Researcher: The target is a bacterial GIY-YIG catalytic domain-containing protein: MSLFKSLVSAAVKQVNKVNSFEFVKNNAPNEIGVYIMKLNGKVMYVGRAIENRDGQSTRGLRKRLQEHWRGAGNCKPELYQNRDQLTVTLKVCSSVEEAKRLEGQLIRQYNTVENGWNLRYEEWR

The starting nanobody is: EVQLVESGGGLVQPGGSLRLSCAASGFTIRRSDFIGWVRRAPGKGEELVAYIRIRRGITDYADSVKGRFTISADISKNTAYLQMNSLRVEDTAVYYCAKSPGDFIFDFDHWGQGTLVTVSS

Predicted starting complex, target first:
């Protein structure tokens, strides 16, 4: 009983640490892609890292996540306010078009407009 | 039982090489899987040093190991590898392999117990 529960508990703690927003913002590849923010296992927000408007390609997943971590002005306050309890998963995409499509698909799949922190226009952008 | 088992750690001099293995038991590593190597050095936090998206062989590395470490996978042997060359004292750490299902990174659901790498003169 106690040994098995201890082993499972240790594995859960390690998984939560390396999937944590704090870990992921430091270790994510800086590529084009999408990211999912979870609170207590529930998907709360889906976002993307693509070229900024005007075609300037200096930002990827790592830089975008670091912006959210700092609470930069164009970032969701809910992500900053909950940053210590969030876990993050991500997918590197091969193109901006793939990232945009996948972002919308994930917002619809998890219904983060109703159940989380996405705005409705983000579902279809 | 489902597990990842690391091997290949040990004591090595600076400039030396080691090859770590990460064998899956009780499940099959899929082409859709993401495999990563995370290290924990004494008194420091965890660092993702390398990962591979097996389907396309896409790899990436932390800046601290780029050019020295190579990650690979052999699905026929249900095993992933980390070739570590030009080792430095600061590479001393416990190395864990971890698996994320599907196309997502940092959805790690399996861990190994770790293998100790000590780089010392």
């Amino acid at each position: 009983m106690s040994l098995f529960k201890s082993l499972v508990s240790a594995a859960v703690k390690q998984v939560n640490k390396v999937n944590s927003f704090e870990f992921v913002k430091n270790n994510a590849p800086n590529e084009i892609g999408v990211y999912i923010m979870k609170l207590n296992g529930k998907v709360m927000y889906v976002g993307r890292a693509i070229e900024n408007r005007d075609g300037q390609s200096t930002r990827g997943l790592r830089k975008r996540l670091q912006e959210h971590w700092r609470g930069a002005g164009n970032c969701k306050p809910e992500l900053y306010q909950n940053r210590d309890q969030l876990t993050v998963t991500l997918k590197v995409c091969s193109s901006v078009e793939e990232a945009k499509r996948l972002e919308g698909q994930l917002i619809r799949q998890y219904n983060t407009v109703e159940n989380g922190w996405n705005l409705r226009y983000e579902e279809w952008r | 039982e489902v597990q990842l088992v690391e091997s290949g750690g040990g004591l090595v001099q600076p400039g030396g090489s080691l090859r770590l293995s990460c064998a899956a038991s009780g499940f099959t590593i899929r082409r859709s899987d993401f495999i990563g190597w995370v290290r924990r050095a004494p008194g420091k936090g965890e660092e993702l040093v390398a990962y591979i998206r097996i389907r396309r062989g896409i790899t990436d590395y932390a800046d601290s190991v780029k050019g020295r470490f190579t990650i690979s996978a052999d699905i026929s042997k249900n095993t992933a590898y980390l070739q570590m060359n030009s080792l430095r004292v600061e590479d001393t750490a416990v190395y864990y392999c971890a698996k994320s299902p599907g196309d997502f990174i940092f959805d790690f659901d399996h861990w190994g117990q770790g293998t100790l790498v000590t780089v010392s003169s």

Modeller: All structures and binding effects discussed here are inferred by computation, not measured.

Researcher: The first mutation is F106T in CDR3, numbering sequentially along each chain. What happens?

Modeller: Binder Phe106 rests against the target's Phe23, Val24, Asn27, Ala28 and Leu90. Threonine is predicted to impair binding greatly, so the starting design remains the parent. The variant has no reliable pose, but a small polar side chain probably cannot fill this largely hydrophobic site.

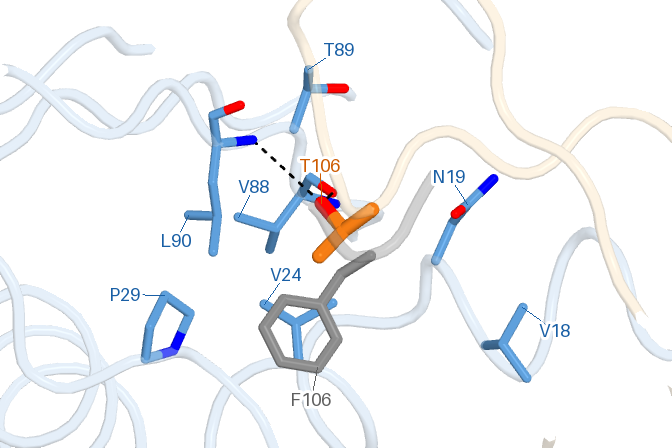
F106T is shown with the old side chain in gray, the new one in orange and target residues, including Val24, Pro29 and Leu90, in blue. The close-ups each come from a single predicted structure, whose polar contacts are dashed; the text goes by what most predictions agree on, which may be fewer bonds.

Researcher: What about F108H, also in CDR3?

Modeller: Phe108 lies against target Val18, and its backbone hydrogen-bonds to target Asn19. The predicted loss is large. The new contacts are uncertain, though histidine may be too polar a partner for valine.

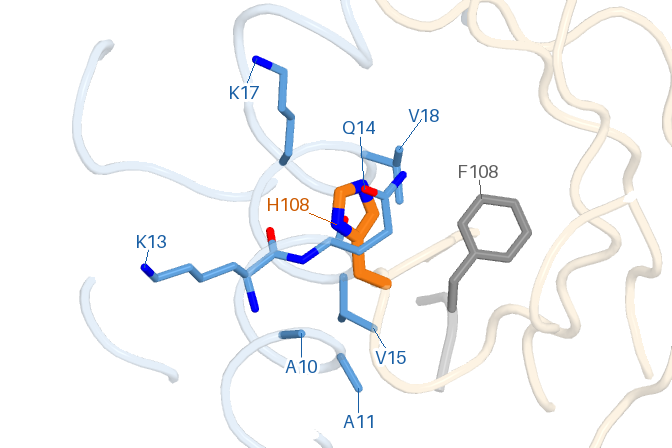
F108H is overlaid on the parent's pose, near target Gln14, Val15 and Val18.

Researcher: And I105S in the same loop?

Modeller: Ile105 touches target Pro29 and Leu90, while its backbone hydrogen-bonds to Thr89 and the Leu90 backbone. Serine scores far below the parent and cannot be placed confidently. It could offer the same backbone groups, so lost hydrophobic bulk is a plausible cause.

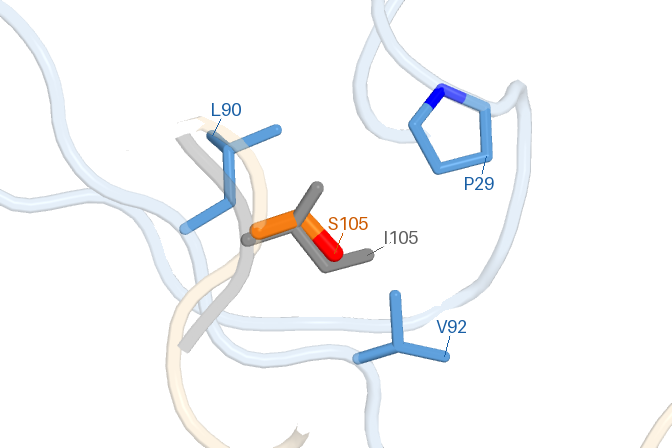
I105S appears beside target Pro29, Leu90 and Val92.

Researcher: How does F108Y fare?

Modeller: This replaces the phenyl ring on target Val18 and is expected to hurt, though less than histidine. No dependable pose emerges. Keeping the ring may soften the loss, while the added hydroxyl may be awkward to bury.

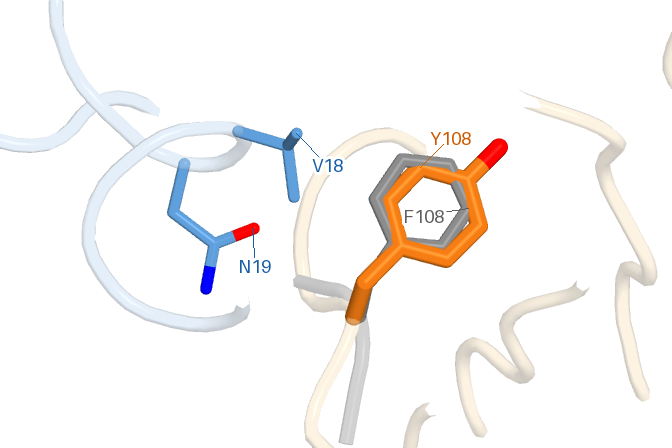
F108Y is drawn with target Val18 and Asn19.

Researcher: What does F104I do?

Modeller: Phe104, in CDR3, covers target Ile36, Thr89, Leu90 and Lys91. The predicted effect is strongly negative, and the binding geometry is unresolved. Hydrophobicity alone seems insufficient here, and isoleucine's branching near the backbone may fit poorly.

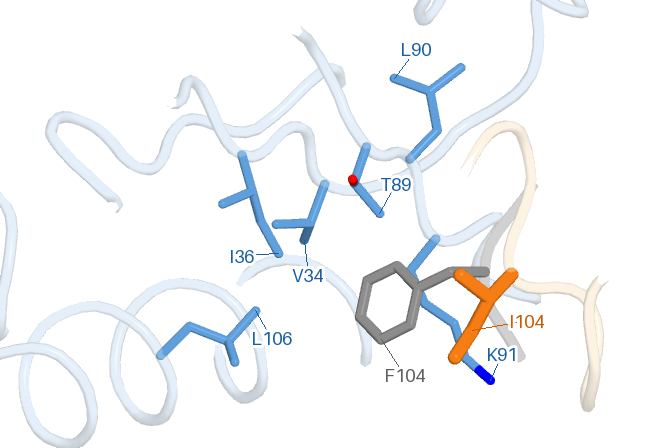
F104I is shown among target Ile36, Thr89, Leu90 and Lys91.

Researcher: And F104P?

Modeller: Exchanging the same ring, beside the target's Thr89 to Lys91 strand, gives another large predicted loss. There is no trustworthy pose to inspect, but proline restricts the backbone and removes its amide hydrogen, which could distort the loop.

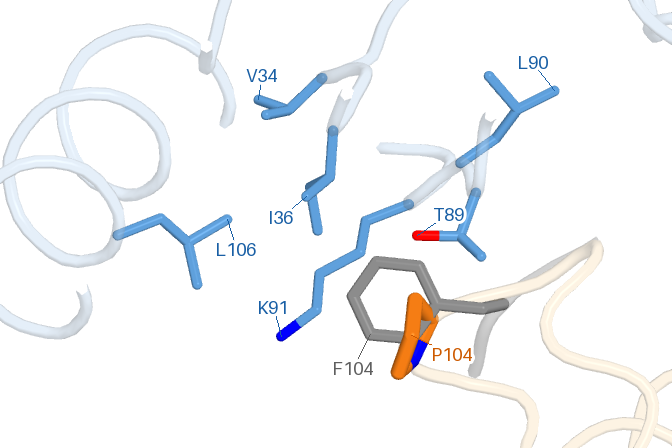
F104P appears with target Ile36, Thr89, Leu90 and Lys91.

Researcher: This round moves to CDR1 with F34Y. What is the result?

Modeller: Binder Phe34 makes no persistent contact with the target. Tyrosine is predicted to improve binding, and this variant becomes the parent. Tyr34 makes no lasting contact either, and binder Asp103 loses its salt bridge to target Lys91. The contacts do not explain the gain.

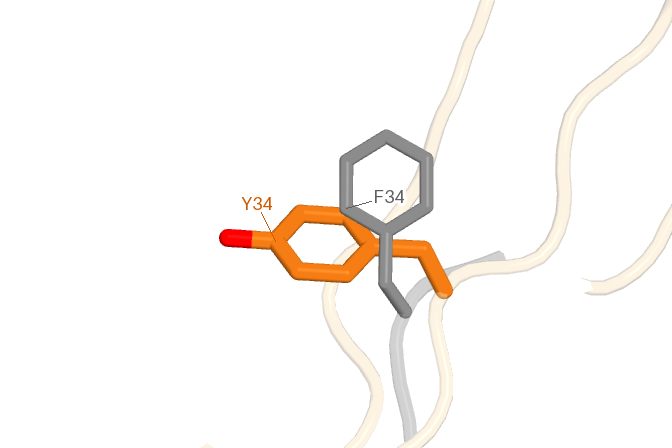
F34Y is shown with no target residue near enough to draw.

Researcher: With Tyr34 in place, what about D103Y?

Modeller: Asp103, in CDR3, now only grazes target Leu90 and Lys91. Tyrosine scores far below the parent, with no clear docking arrangement. Such light contact hardly explains that, although the negative charge near Lys91 or aspartate's effect on loop shape may matter.

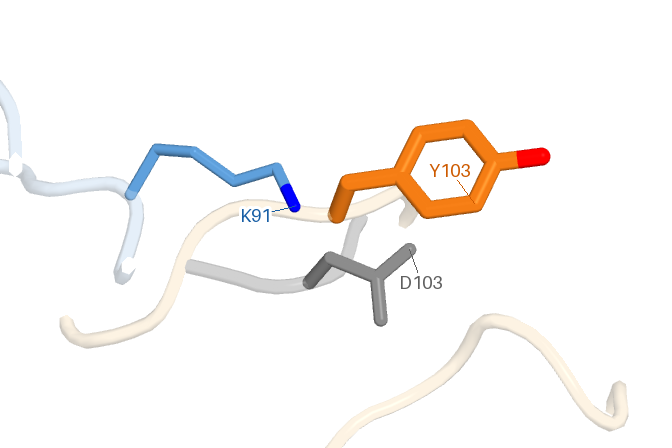
D103Y is drawn beside target Lys91.

Researcher: How about Y51H in CDR2?

Modeller: Tyr51 just brushes target Pro29. Histidine is expected to hurt binding. It holds no stable target contact, and binder Phe104 loses its packing against target Thr89. Perhaps the smaller ring supports this part of the interface less well.

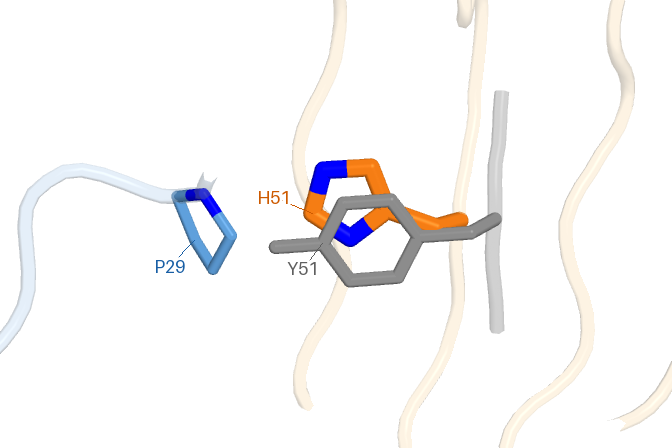
Y51H appears next to target Pro29.

Researcher: What happens with F108K?

Modeller: Phe108 still meets target Val18 and Asn19 in this parent. Lysine is predicted to impair binding severely. Its placement is uncertain, but a flexible, charged chain is probably a poor substitute for a ring on a nonpolar patch.

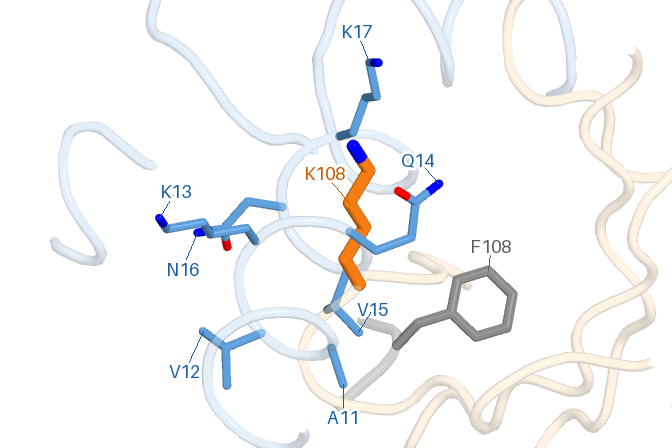
F108K is superimposed on the parent's pose, near target Gln14, Val15 and Lys17.

Researcher: And its neighbour, with D107T?

Modeller: Asp107 forms a salt bridge with target Lys38. Threonine brings a large predicted loss and leaves the pose in doubt. A neutral side chain cannot preserve that charge pair, which is the likely reason.

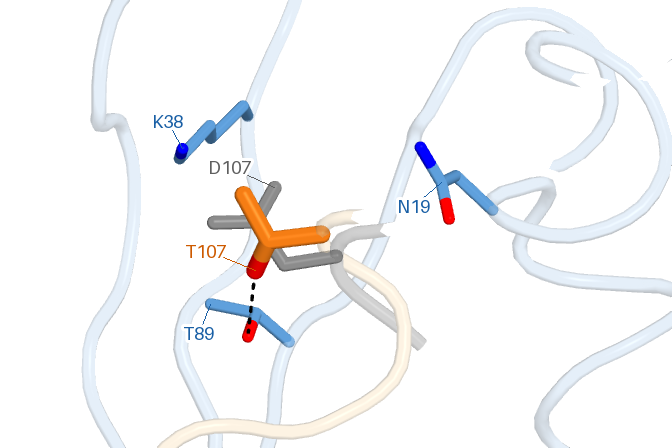
D107T is shown with target Asn19, Lys38 and Thr89.

Researcher: How does F108I compare with the parent?

Modeller: It swaps the ring against target Val18 for a branched hydrocarbon, and scores far below the parent. The complex is not reliably modelled. Taken with histidine, tyrosine and lysine, this suggests that the site prefers a side chain both flat and nonpolar.

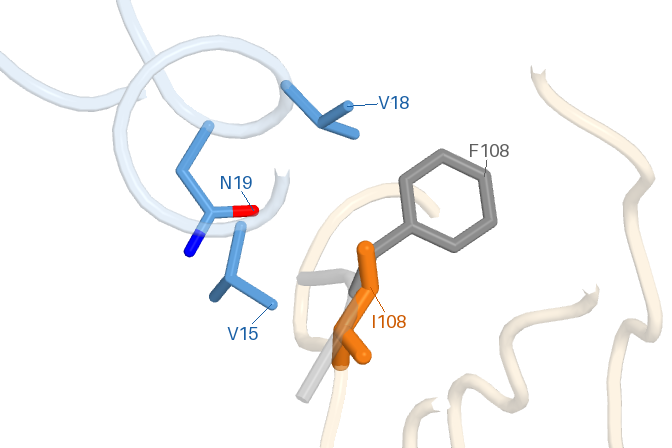
F108I is drawn near target Val15, Val18 and Asn19.

Researcher: What about I105L?

Modeller: Ile105 still sits against target Pro29 and Leu90, with backbone hydrogen bonds to Thr89 and Leu90. Leucine is expected to help, and joins Tyr34 in the parent. It keeps all those contacts, while binder framework residue Val38 gains packing against target Phe23. Unlike serine, leucine retains the hydrophobic bulk, and its different branching may let the surfaces settle together better.

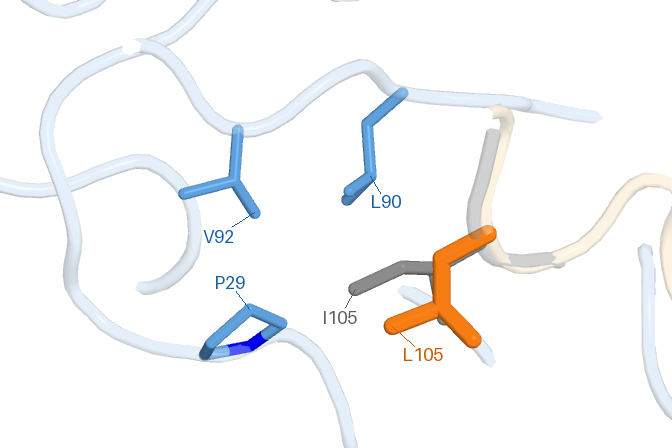
I105L appears with target Pro29, Leu90 and Val92.

Researcher: What does the charge reversal R56D do in CDR2?

Modeller: Arg56 has no regular partner on the target. Predicted binding is essentially unchanged, so the parent keeps arginine. Aspartate finds no partner either, which probably explains the indifference to charge.

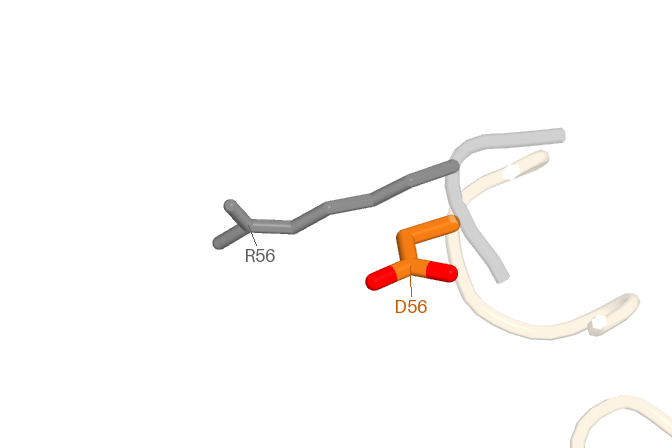
R56D is shown without target residues, as none lies close enough.

Researcher: Back in CDR3, how does F104N fare?

Modeller: In this parent, Phe104 contacts target Ile36, Leu90 and Lys91. The predicted effect is positive, and asparagine is carried forward. Asn104 lies against target Thr89 and hydrogen-bonds to Lys91. The backbones of binder Gly102 and Phe106 also gain hydrogen bonds, to Lys91 and Thr89 respectively.

In exchange, binder Val38 loses its contact with target Phe23, and Leu105 gives up its Thr89 hydrogen bond and its packing against Leu90. Asparagine seems to allow a different polar fit along the target strand, which isoleucine and proline presumably cannot support.

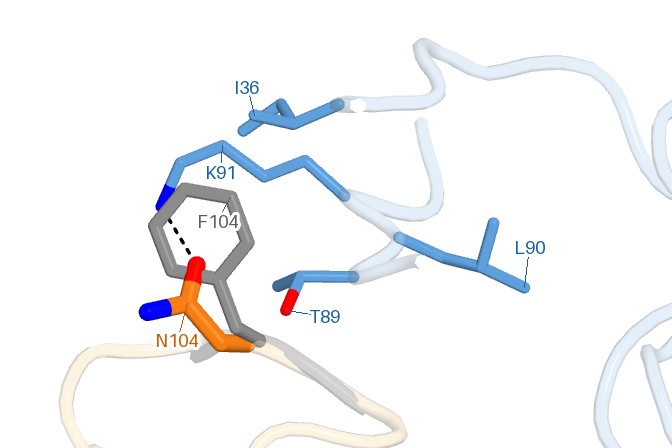
F104N is drawn among target Ile36, Thr89, Leu90 and Lys91.

Researcher: And Y51F?

Modeller: Tyr51 now rests on target Pro29. Phenylalanine gives a large predicted loss and is not kept. The ring still meets Pro29, and binder Arg53 gains a hydrogen bond to the backbone of target Val92, but Phe106 loses its bond to target Thr89. Since histidine also scores below tyrosine, both ring size and the hydroxyl may matter, although no direct contact explains the hydroxyl's role.

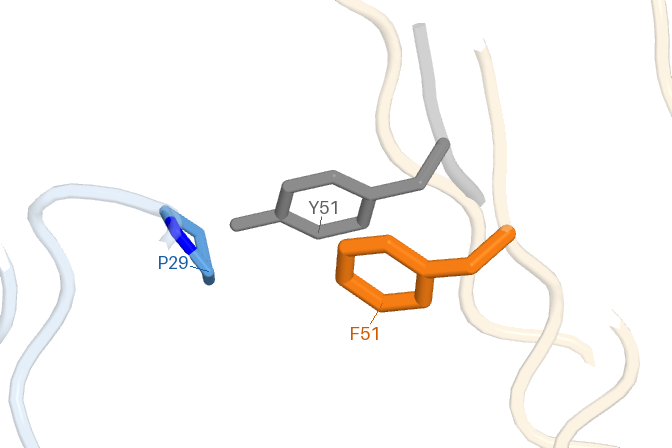
Y51F is shown beside target Pro29.

Researcher: Which design ranks highest overall?

Modeller: The one combining F34Y, I105L and F104N. It scores far above the start and has a confidently predicted interface. Its sequence is: EVQLVESGGGLVQPGGSLRLSCAASGFTIRRSDYIGWVRRAPGKGEELVAYIRIRRGITDYADSVKGRFTISADISKNTAYLQMNSLRVEDTAVYYCAKSPGDNLFDFDHWGQGTLVTVSS

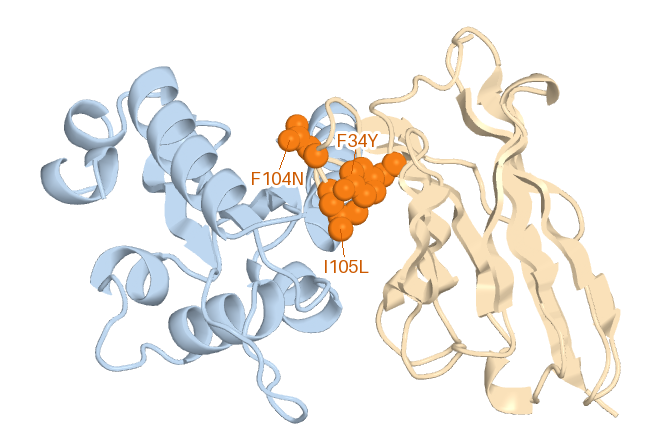
The whole complex shows the target in pale blue and the binder in pale orange, with Tyr34, Asn104 and Leu105 as orange spheres.

Researcher: So what does this target want from a binder?

Modeller: The predictions favor a CDR3 that combines nonpolar packing with hydrogen bonds along the target's Thr89 to Lys91 strand. Binder Phe106 fills the site around target Phe23, Val24 and Leu90, and Phe108 covers Val18. Leu105 touches target Pro29 and pairs its backbone with Leu90. The favored polar residues are Asn104, bonding to target Lys91, and acidic Asp107, opposite target Lys38.

Outside that loop, tyrosine is preferred at binder positions 34 and 51. The framework contributes too, though no round varies it: Glu46 pairs with target Lys17, Leu48 meets Phe23 and Asn27, and Trp111 touches Val18.

The predictions argue against small polar side chains at 105 and 106, removing the charge at 107, isoleucine or proline at 104, and tyrosine at 103. Even similar rings are not interchangeable, since adding a hydroxyl at 108 or removing one at 51 is expected to weaken binding.